Client: The target is a thioredoxin domain-containing protein from Bacteroidota.

Target sequence: MKKMQKALLVFFLAGIIGLLPQEVKAQLKTIRFEQLDSLQQAERRPIVVLLSTDWCTYCTRMKLSTLKEEQVVKQLNETVYFITLNAEEKKDIRFHGHTFKYKPTGVKTGVHELAEQLGSINGQLTYPTVCILNAEREIIFQHVGYLSAKELSRILSMLRKEGKSG

Starting minibinder sequence: PPPLRRAGLFYGFFADGDLYILKADPDDPDRLILIRDRDGLPTASAIDLADPESRARARRIFPQFDDLAARLRQ

Structure prediction before any mutation:
């Protein structure tokens, strides 16, 4: 090997070694419903929606623990489009060719129409709830309650197997 | 807006560390399919909605069974 090629190999290996111990934390990529049309046209993926509220303690714990685990963040970023939806969101949401609106239920209470459609089971909406849709925006999976990183990772792995079968 | 469509809908829940998935049997409206995934090893069994003992066993696994079963039969 020529002197210059040996020096380049050593420099390249030293550069790789220097990068391997780096604590590169992938941040969770959260998208908006209005981005789905262009994202799905570029790459078809399941859509995972976390339904939450600002007052939901288990929702906060899930966001600060489950959604911070590197394995979960990597799975979500690589295999799905991930959205958080506050069920008390006041803004109109464009989704699947329709506009969904906040619906007051009392003086200071209400629920967003989209949260109700994605998470309601027998007329009840509980938080946190995970709803999964296919690329066609059809609901394919629901889970009510807190999910640990291990539990969410198992759901995401099951989802990938079902997608390959279909 | 019109209701969002549902397609091959599953309900997932965890019991005793196992993932359970409940879904409709596309060939029999009186049957549900219960999948138990233990350590990545899925097994399937049927729930016969016409059999009270079969329904009672399902309720012992998860208390929300009647609500989820009603949802899946639509």

Consultant: Every structure and binding outcome here is a computed prediction, not a measurement.

Client: In the first round, would mutating the binder's leucine 9 to aspartate hurt how it sticks to the target?

Consultant: Yes, it's predicted to hurt. Leu9, in a loop, rests against the target's Ile139, Ile140 and Phe141. Aspartate only grazes Ile140, and the backbone hydrogen bond between binder Gly12 and target Gln142 disappears. A charged group probably suits this hydrophobic patch poorly. The starting design remains the incumbent, the best so far.

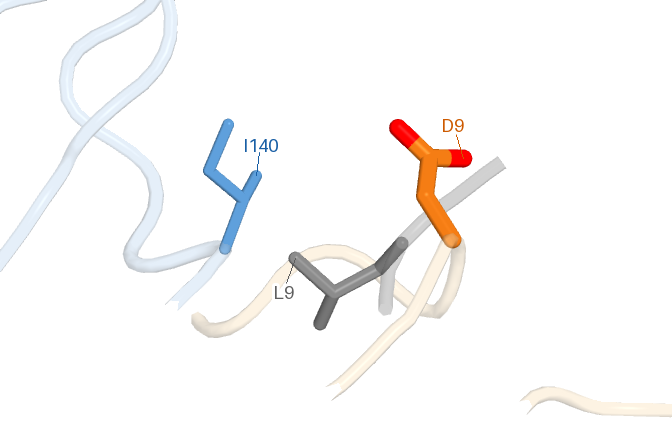
Leucine 9 to aspartate, with the old side chain in gray, the new one in orange and target Ile140 in blue. Dashes in these pictures mark polar contacts in a single prediction; only those that persist from model to model count as bonds in the text.

Client: Is the phenylalanine 10 to tyrosine variant a stronger binder?

Consultant: No, it's expected to bind about as well, so the incumbent stays. Either residue, in the binder's first strand, makes backbone hydrogen bonds to target Ile140 and Gln142 and lies against Phe141 and Glu162. Tyrosine also reaches target Leu159, but binder Leu9 loses some packing, which may offset that.

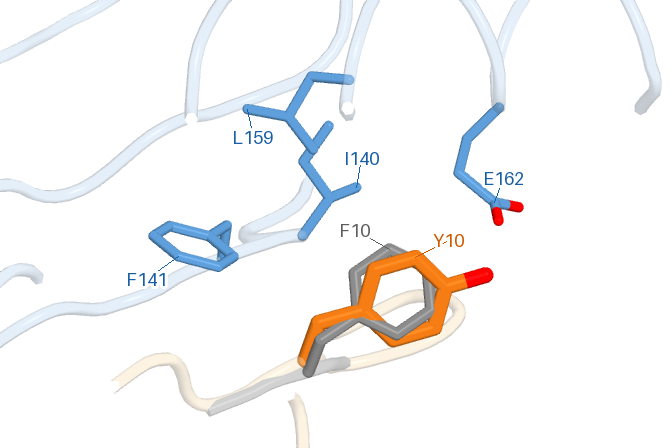
Phenylalanine 10 to tyrosine, with target Ile140, Phe141, Leu159 and Glu162.

Client: How does leucine 4 to serine, with aspartate 39 to glutamine, compare with the incumbent in affinity?

Consultant: It's predicted to fall far short, and no reliable bound arrangement emerges. In the incumbent, loop residue Leu4 nestles among target Phe95, Gln117, Leu118 and Ile139, while Asp39, in another loop, only brushes target Arg154. Losing leucine's hydrophobic bulk is the likelier cause, though the mutations aren't separated.

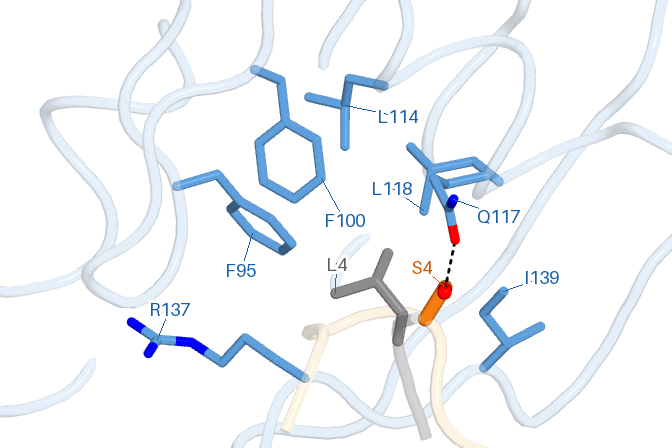
Leucine 4 to serine, with target residues including Phe95, Gln117, Leu118 and Ile139.

Client: Will the target be bound less tightly after leucine 4 to threonine and aspartate 18 to tyrosine?

Consultant: Yes, far less tightly by prediction, again without a trustworthy pose. Asp18, in the second strand, has little contact with target Arg154. Threonine is shorter and more polar than leucine and probably cannot fill its place. Both rounds point to Leu4, although each includes a second mutation.

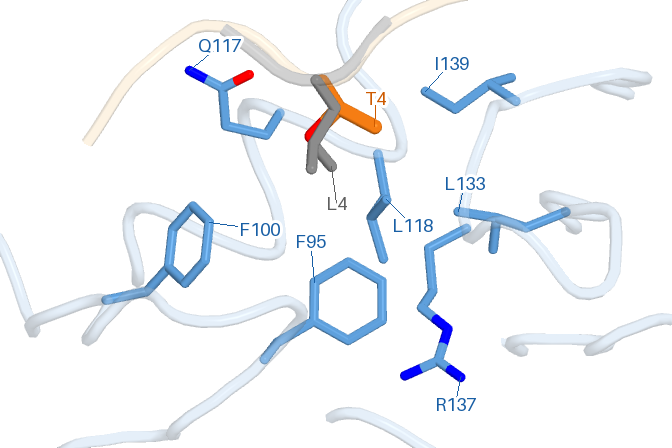
Leucine 4 to threonine, with target residues including Phe95, Gln117, Leu118 and Ile139.

Client: Is proline 2 to glutamine, with phenylalanine 14 to glutamate, likely to make the binder stickier?

Consultant: No, it's predicted to be less sticky, so the starting design stays. Phe14, in the first strand, covers target His143, Leu147, Glu151 and Ile155. Glutamate gives that up and puts a negative charge near Glu151, where repulsion is plausible. In the opening loop, glutamine loses proline's contact with target His98, so either mutation could contribute.

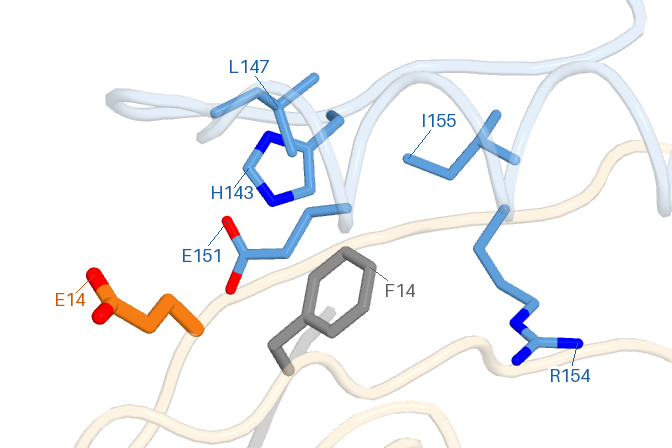
Phenylalanine 14 to glutamate, with target His143, Leu147, Glu151, Arg154 and Ile155.

Client: Would phenylalanine 10 to methionine hurt binding?

Consultant: No, it's predicted to help a great deal, and this becomes the incumbent. Methionine keeps the backbone bonds to target Ile140 and Gln142 but lacks the ring's packing against Phe141 and Glu162. Binder Arg71 gains a hydrogen bond to Gln142, while binder Arg5 loses its salt bridge to target Glu138. A flexible side chain may let the strand settle better, but the contacts don't explain so large a gain.

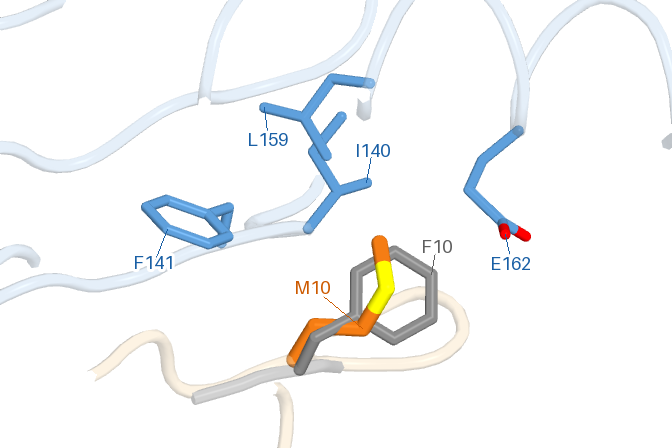
Phenylalanine 10 to methionine, with target Ile140, Phe141, Leu159 and Glu162.

Client: With Met10 carried forward, does aspartate 37 to isoleucine give a stronger binder?

Consultant: No, modelled binding is about the same, and Asp37 stays. This third-strand position trades a backbone hydrogen bond with target Arg154 for hydrophobic contact with Met158, apparently an even exchange.

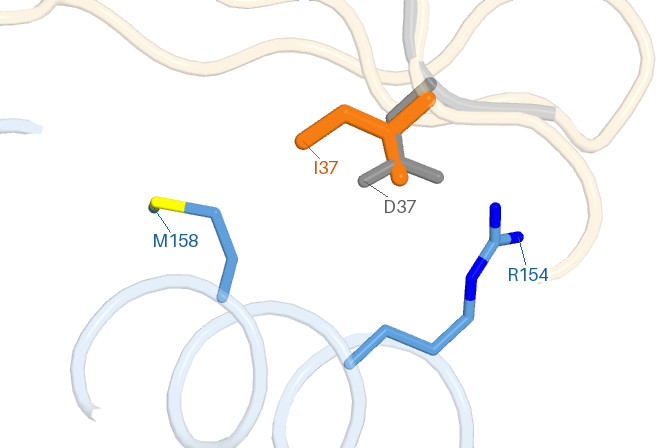
Aspartate 37 to isoleucine, with target Arg154 and Met158.

Client: How does alanine 7 to tyrosine, plus aspartate 67 to valine, compare with the incumbent?

Consultant: Its predicted affinity matches closely, so neither is kept. Tyrosine preserves the loop's backbone bond to target Ile139 and contact with Glu138, and adds Ile140. In the second helix, valine leans on target Asn122 where aspartate makes hydrogen bonds. The effects may cancel, or both may be small.

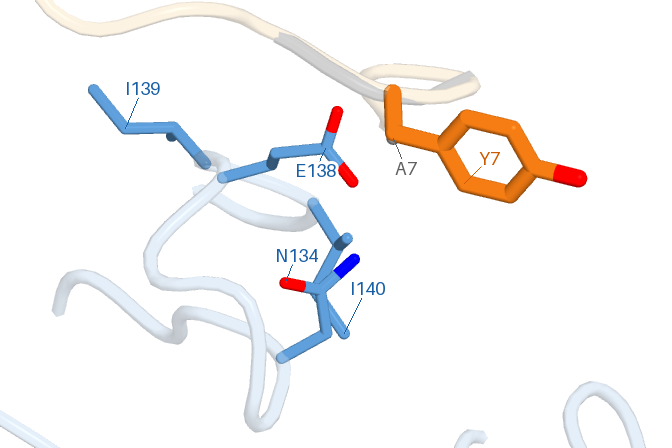
Alanine 7 to tyrosine, with target Asn134, Glu138, Ile139 and Ile140.

Client: Will the target be held less tightly after arginine 5 to histidine and phenylalanine 14 to methionine?

Consultant: Yes, less tightly, according to the prediction. Histidine retains the loop's backbone bond to target Ile139. Methionine, however, keeps only Glu151 from the broad target patch under Phe14, and binder Arg71 loses its hydrogen bonds to the target. The missing ring is the likelier culprit, though it isn't isolated here.

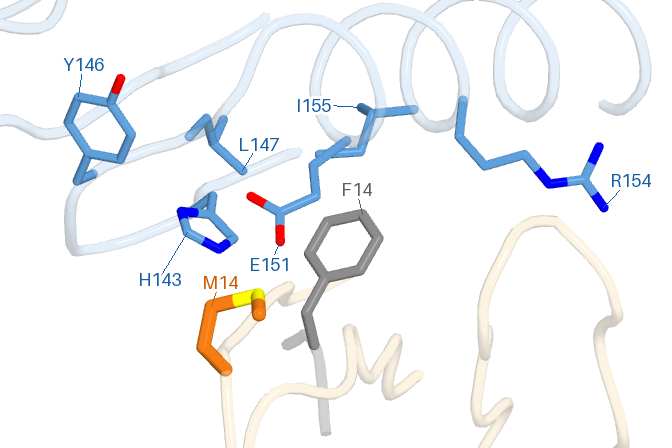
Phenylalanine 14 to methionine, with target residues including His143, Leu147, Glu151 and Ile155.

Client: Is isoleucine 21 to leucine likely to make the binder stickier?

Consultant: No, predicted binding is essentially unchanged, and the incumbent stays. Both side chains reach target Met158 from the second strand. Leucine, branching farther from the backbone, also meets target Phe141, but that brings no clear benefit here.

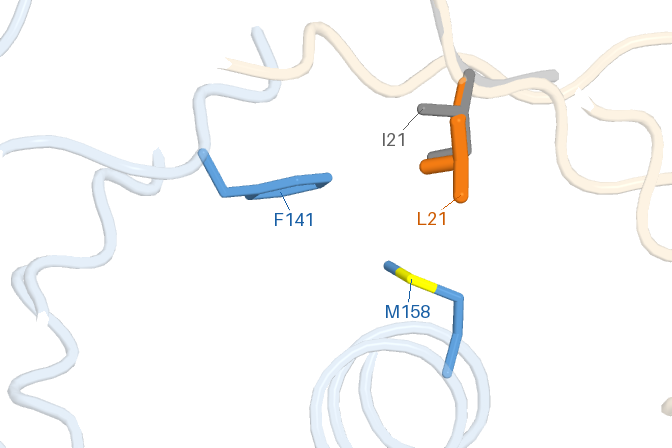
Isoleucine 21 to leucine, with target Phe141 and Met158.

Client: Would aspartate 18 to glutamate hurt the binder's grip?

Consultant: No, no real effect is expected, and it isn't adopted. Aspartate only skims target Arg154, and the longer glutamate finds no lasting partner, as fits a peripheral position. The salt bridge from binder Arg5 to target Glu138 returns without evident benefit.

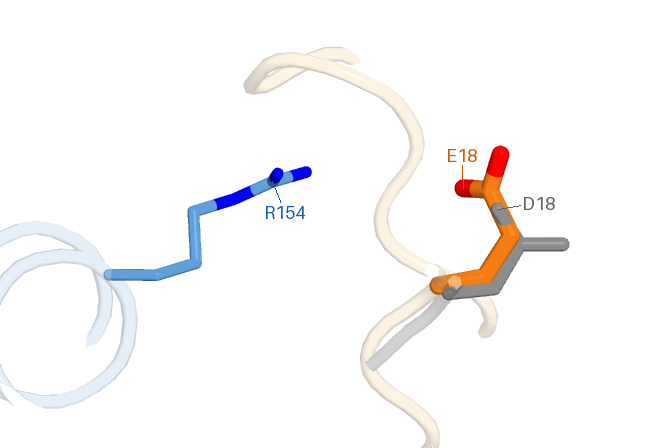
Aspartate 18 to glutamate, with target Arg154.

Client: Is the variant with proline 2 to asparagine and aspartate 37 to glutamine a stronger binder?

Consultant: No, it's predicted to bind about as well, so neither carries forward. Glutamine keeps the backbone bond to target Arg154 and adds contact with Met158. The opening loop's contacts shift: binder positions 1 and 2 release target His98, while Pro3 and Leu4 take over from Pro1 against target Phe100.

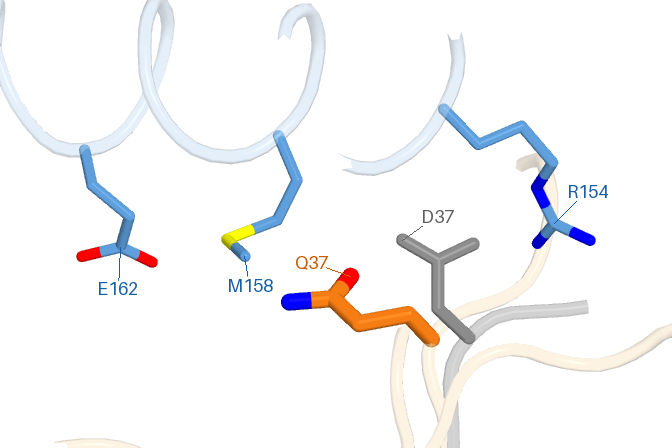
Aspartate 37 to glutamine, with target Arg154, Met158 and Glu162.

Client: How does leucine 68 to methionine, with arginine 71 to alanine, compare in affinity?

Consultant: It's predicted to outperform the incumbent, and both second-helix mutations are kept. Position 68 only brushes target Ile121 either way. Alanine gives up arginine's packing against Ile121 and its hydrogen bonds to target Gln142 and the Ser120 backbone, while binder Arg5 regains its salt bridge. These contacts don't readily explain the gain, and neither mutation can take sole credit.

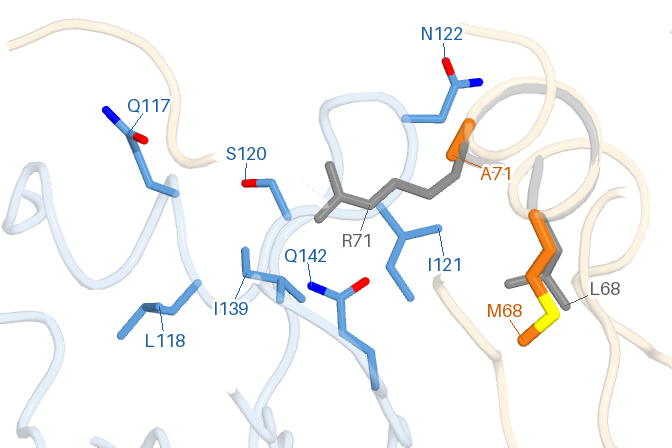
Arginine 71 to alanine and leucine 68 to methionine, with target residues including Ser120, Ile121, Asn122 and Gln142.

Client: Will the target be bound less tightly after aspartate 37 to isoleucine and leucine 41 to arginine?

Consultant: No, about equally tightly in the prediction, so the incumbent stands. Isoleucine again swaps the bond to target Arg154 for contact with Met158. Position 41, in the fourth strand, has no consistent target contact with either side chain, which may be why it tolerates a charge.

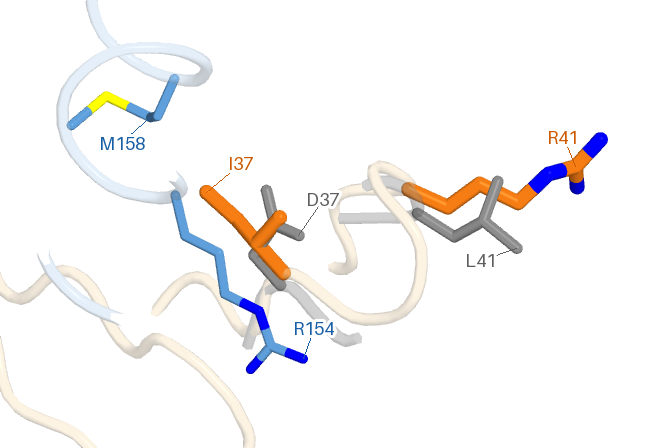
Aspartate 37 to isoleucine and leucine 41 to arginine, with target Arg154 and Met158.

Client: Is glycine 12 to arginine, with glutamine 74 to tyrosine, likely to make the binder stickier?

Consultant: No, it's predicted to be far less sticky, with no dependable pose to inspect. Gly12 sits in the first strand, bonded backbone to backbone with target Gln142, whereas Gln74, at the binder's tail, hardly meets target Asn122. A bulky arginine may obstruct the strand pairing, though tyrosine's part can't be excluded.

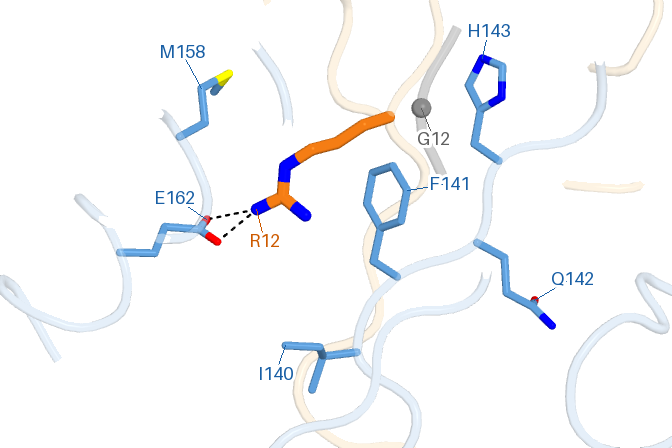
Glycine 12 to arginine, with target residues including Phe141, Gln142, His143 and Met158.

Client: Would phenylalanine 13 to serine, with isoleucine 21 to leucine, hurt binding?

Consultant: No, it's actually predicted to help, and both join the incumbent. Position 13, in the first strand, only grazes target His143 before and after. Leucine firms up isoleucine's faint contacts with target Phe141 and Met158, and binder Asp67 and Met68 settle against target Ile121. Leucine alone makes little difference in an earlier round, so the gain may involve serine, the pairing or the intervening helix mutations.

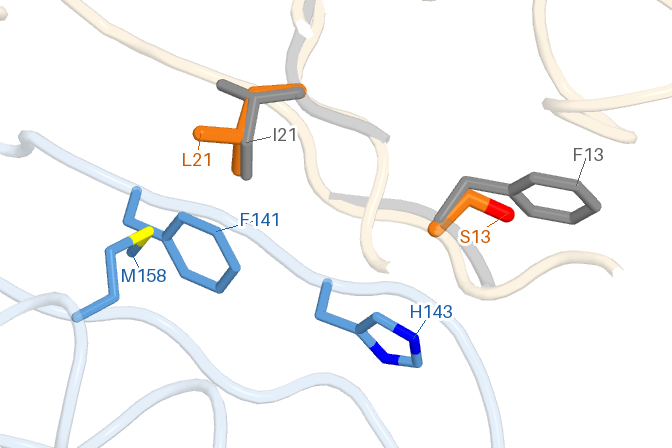
Isoleucine 21 to leucine and phenylalanine 13 to serine, with target Phe141, His143 and Met158.

Client: Is the phenylalanine 14 to threonine variant a stronger binder?

Consultant: No, it's predicted to be far weaker, and Phe14 stays. The ring spans target His143, Leu147, Glu151, Arg154 and Ile155, while little threonine reaches only Glu151. This mutation stands alone, so it gives the clearest evidence that broad coverage matters here, in line with the glutamate and methionine variants.

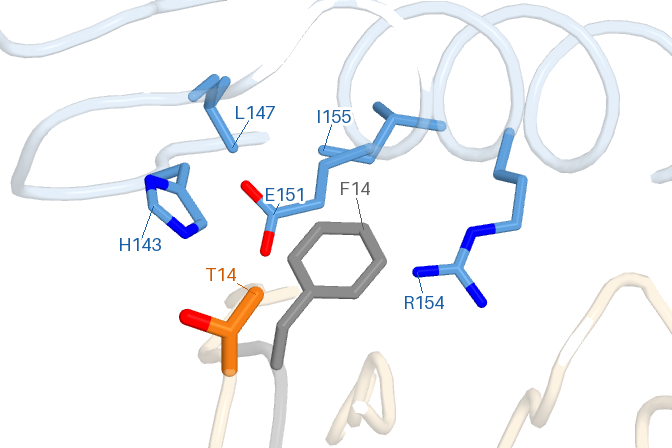
Phenylalanine 14 to threonine, with target His143, Leu147, Glu151, Arg154 and Ile155.

Client: Which design is best overall?

Consultant: The incumbent, carrying phenylalanine 10 to methionine, phenylalanine 13 to serine, isoleucine 21 to leucine, leucine 68 to methionine and arginine 71 to alanine. Its predicted binding is far better than the starting design's, and its interface is modelled with confidence.

Final sequence: PPPLRRAGLMYGSFADGDLYLLKADPDDPDRLILIRDRDGLPTASAIDLADPESRARARRIFPQFDDMAAALRQ

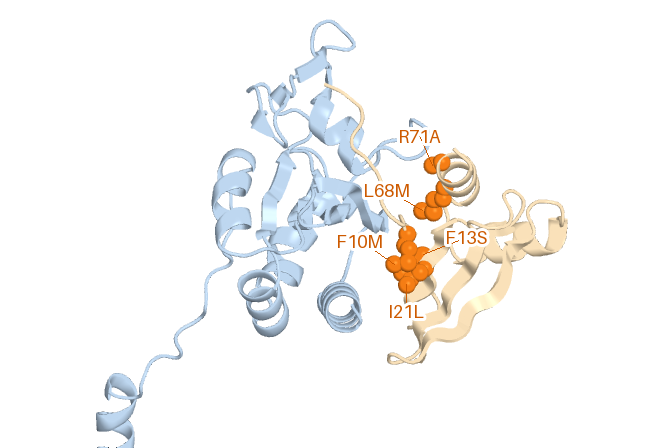
The final complex, with the target in pale blue, the binder in pale orange and side chains that differ from the start as orange spheres.

Client: What does this target want from a binder?

Consultant: The predictions favor backbone pairing with the target strand from Ile139 to Gln142, through binder positions 5, 7, 10 and 12. Around it they favor hydrophobic side chains: Leu4 against target Phe95 and Leu118, Leu9 against Ile140 and Phe141, and aromatic Phe14 across His143, Leu147 and Ile155. Position 10 does better with flexible methionine than with either ring tried, and position 12 probably needs glycine's small size.

Binder Ser13 with Leu21, and Met68 with Ala71, are favored as pairs, while position 37 accepts polar or nonpolar residues. Extra contacts alone don't guarantee better predicted binding. The predictions argue against a negative charge at position 9 and against losing the ring at 14, and, less certainly, against small polar residues at 4 and bulk at 12.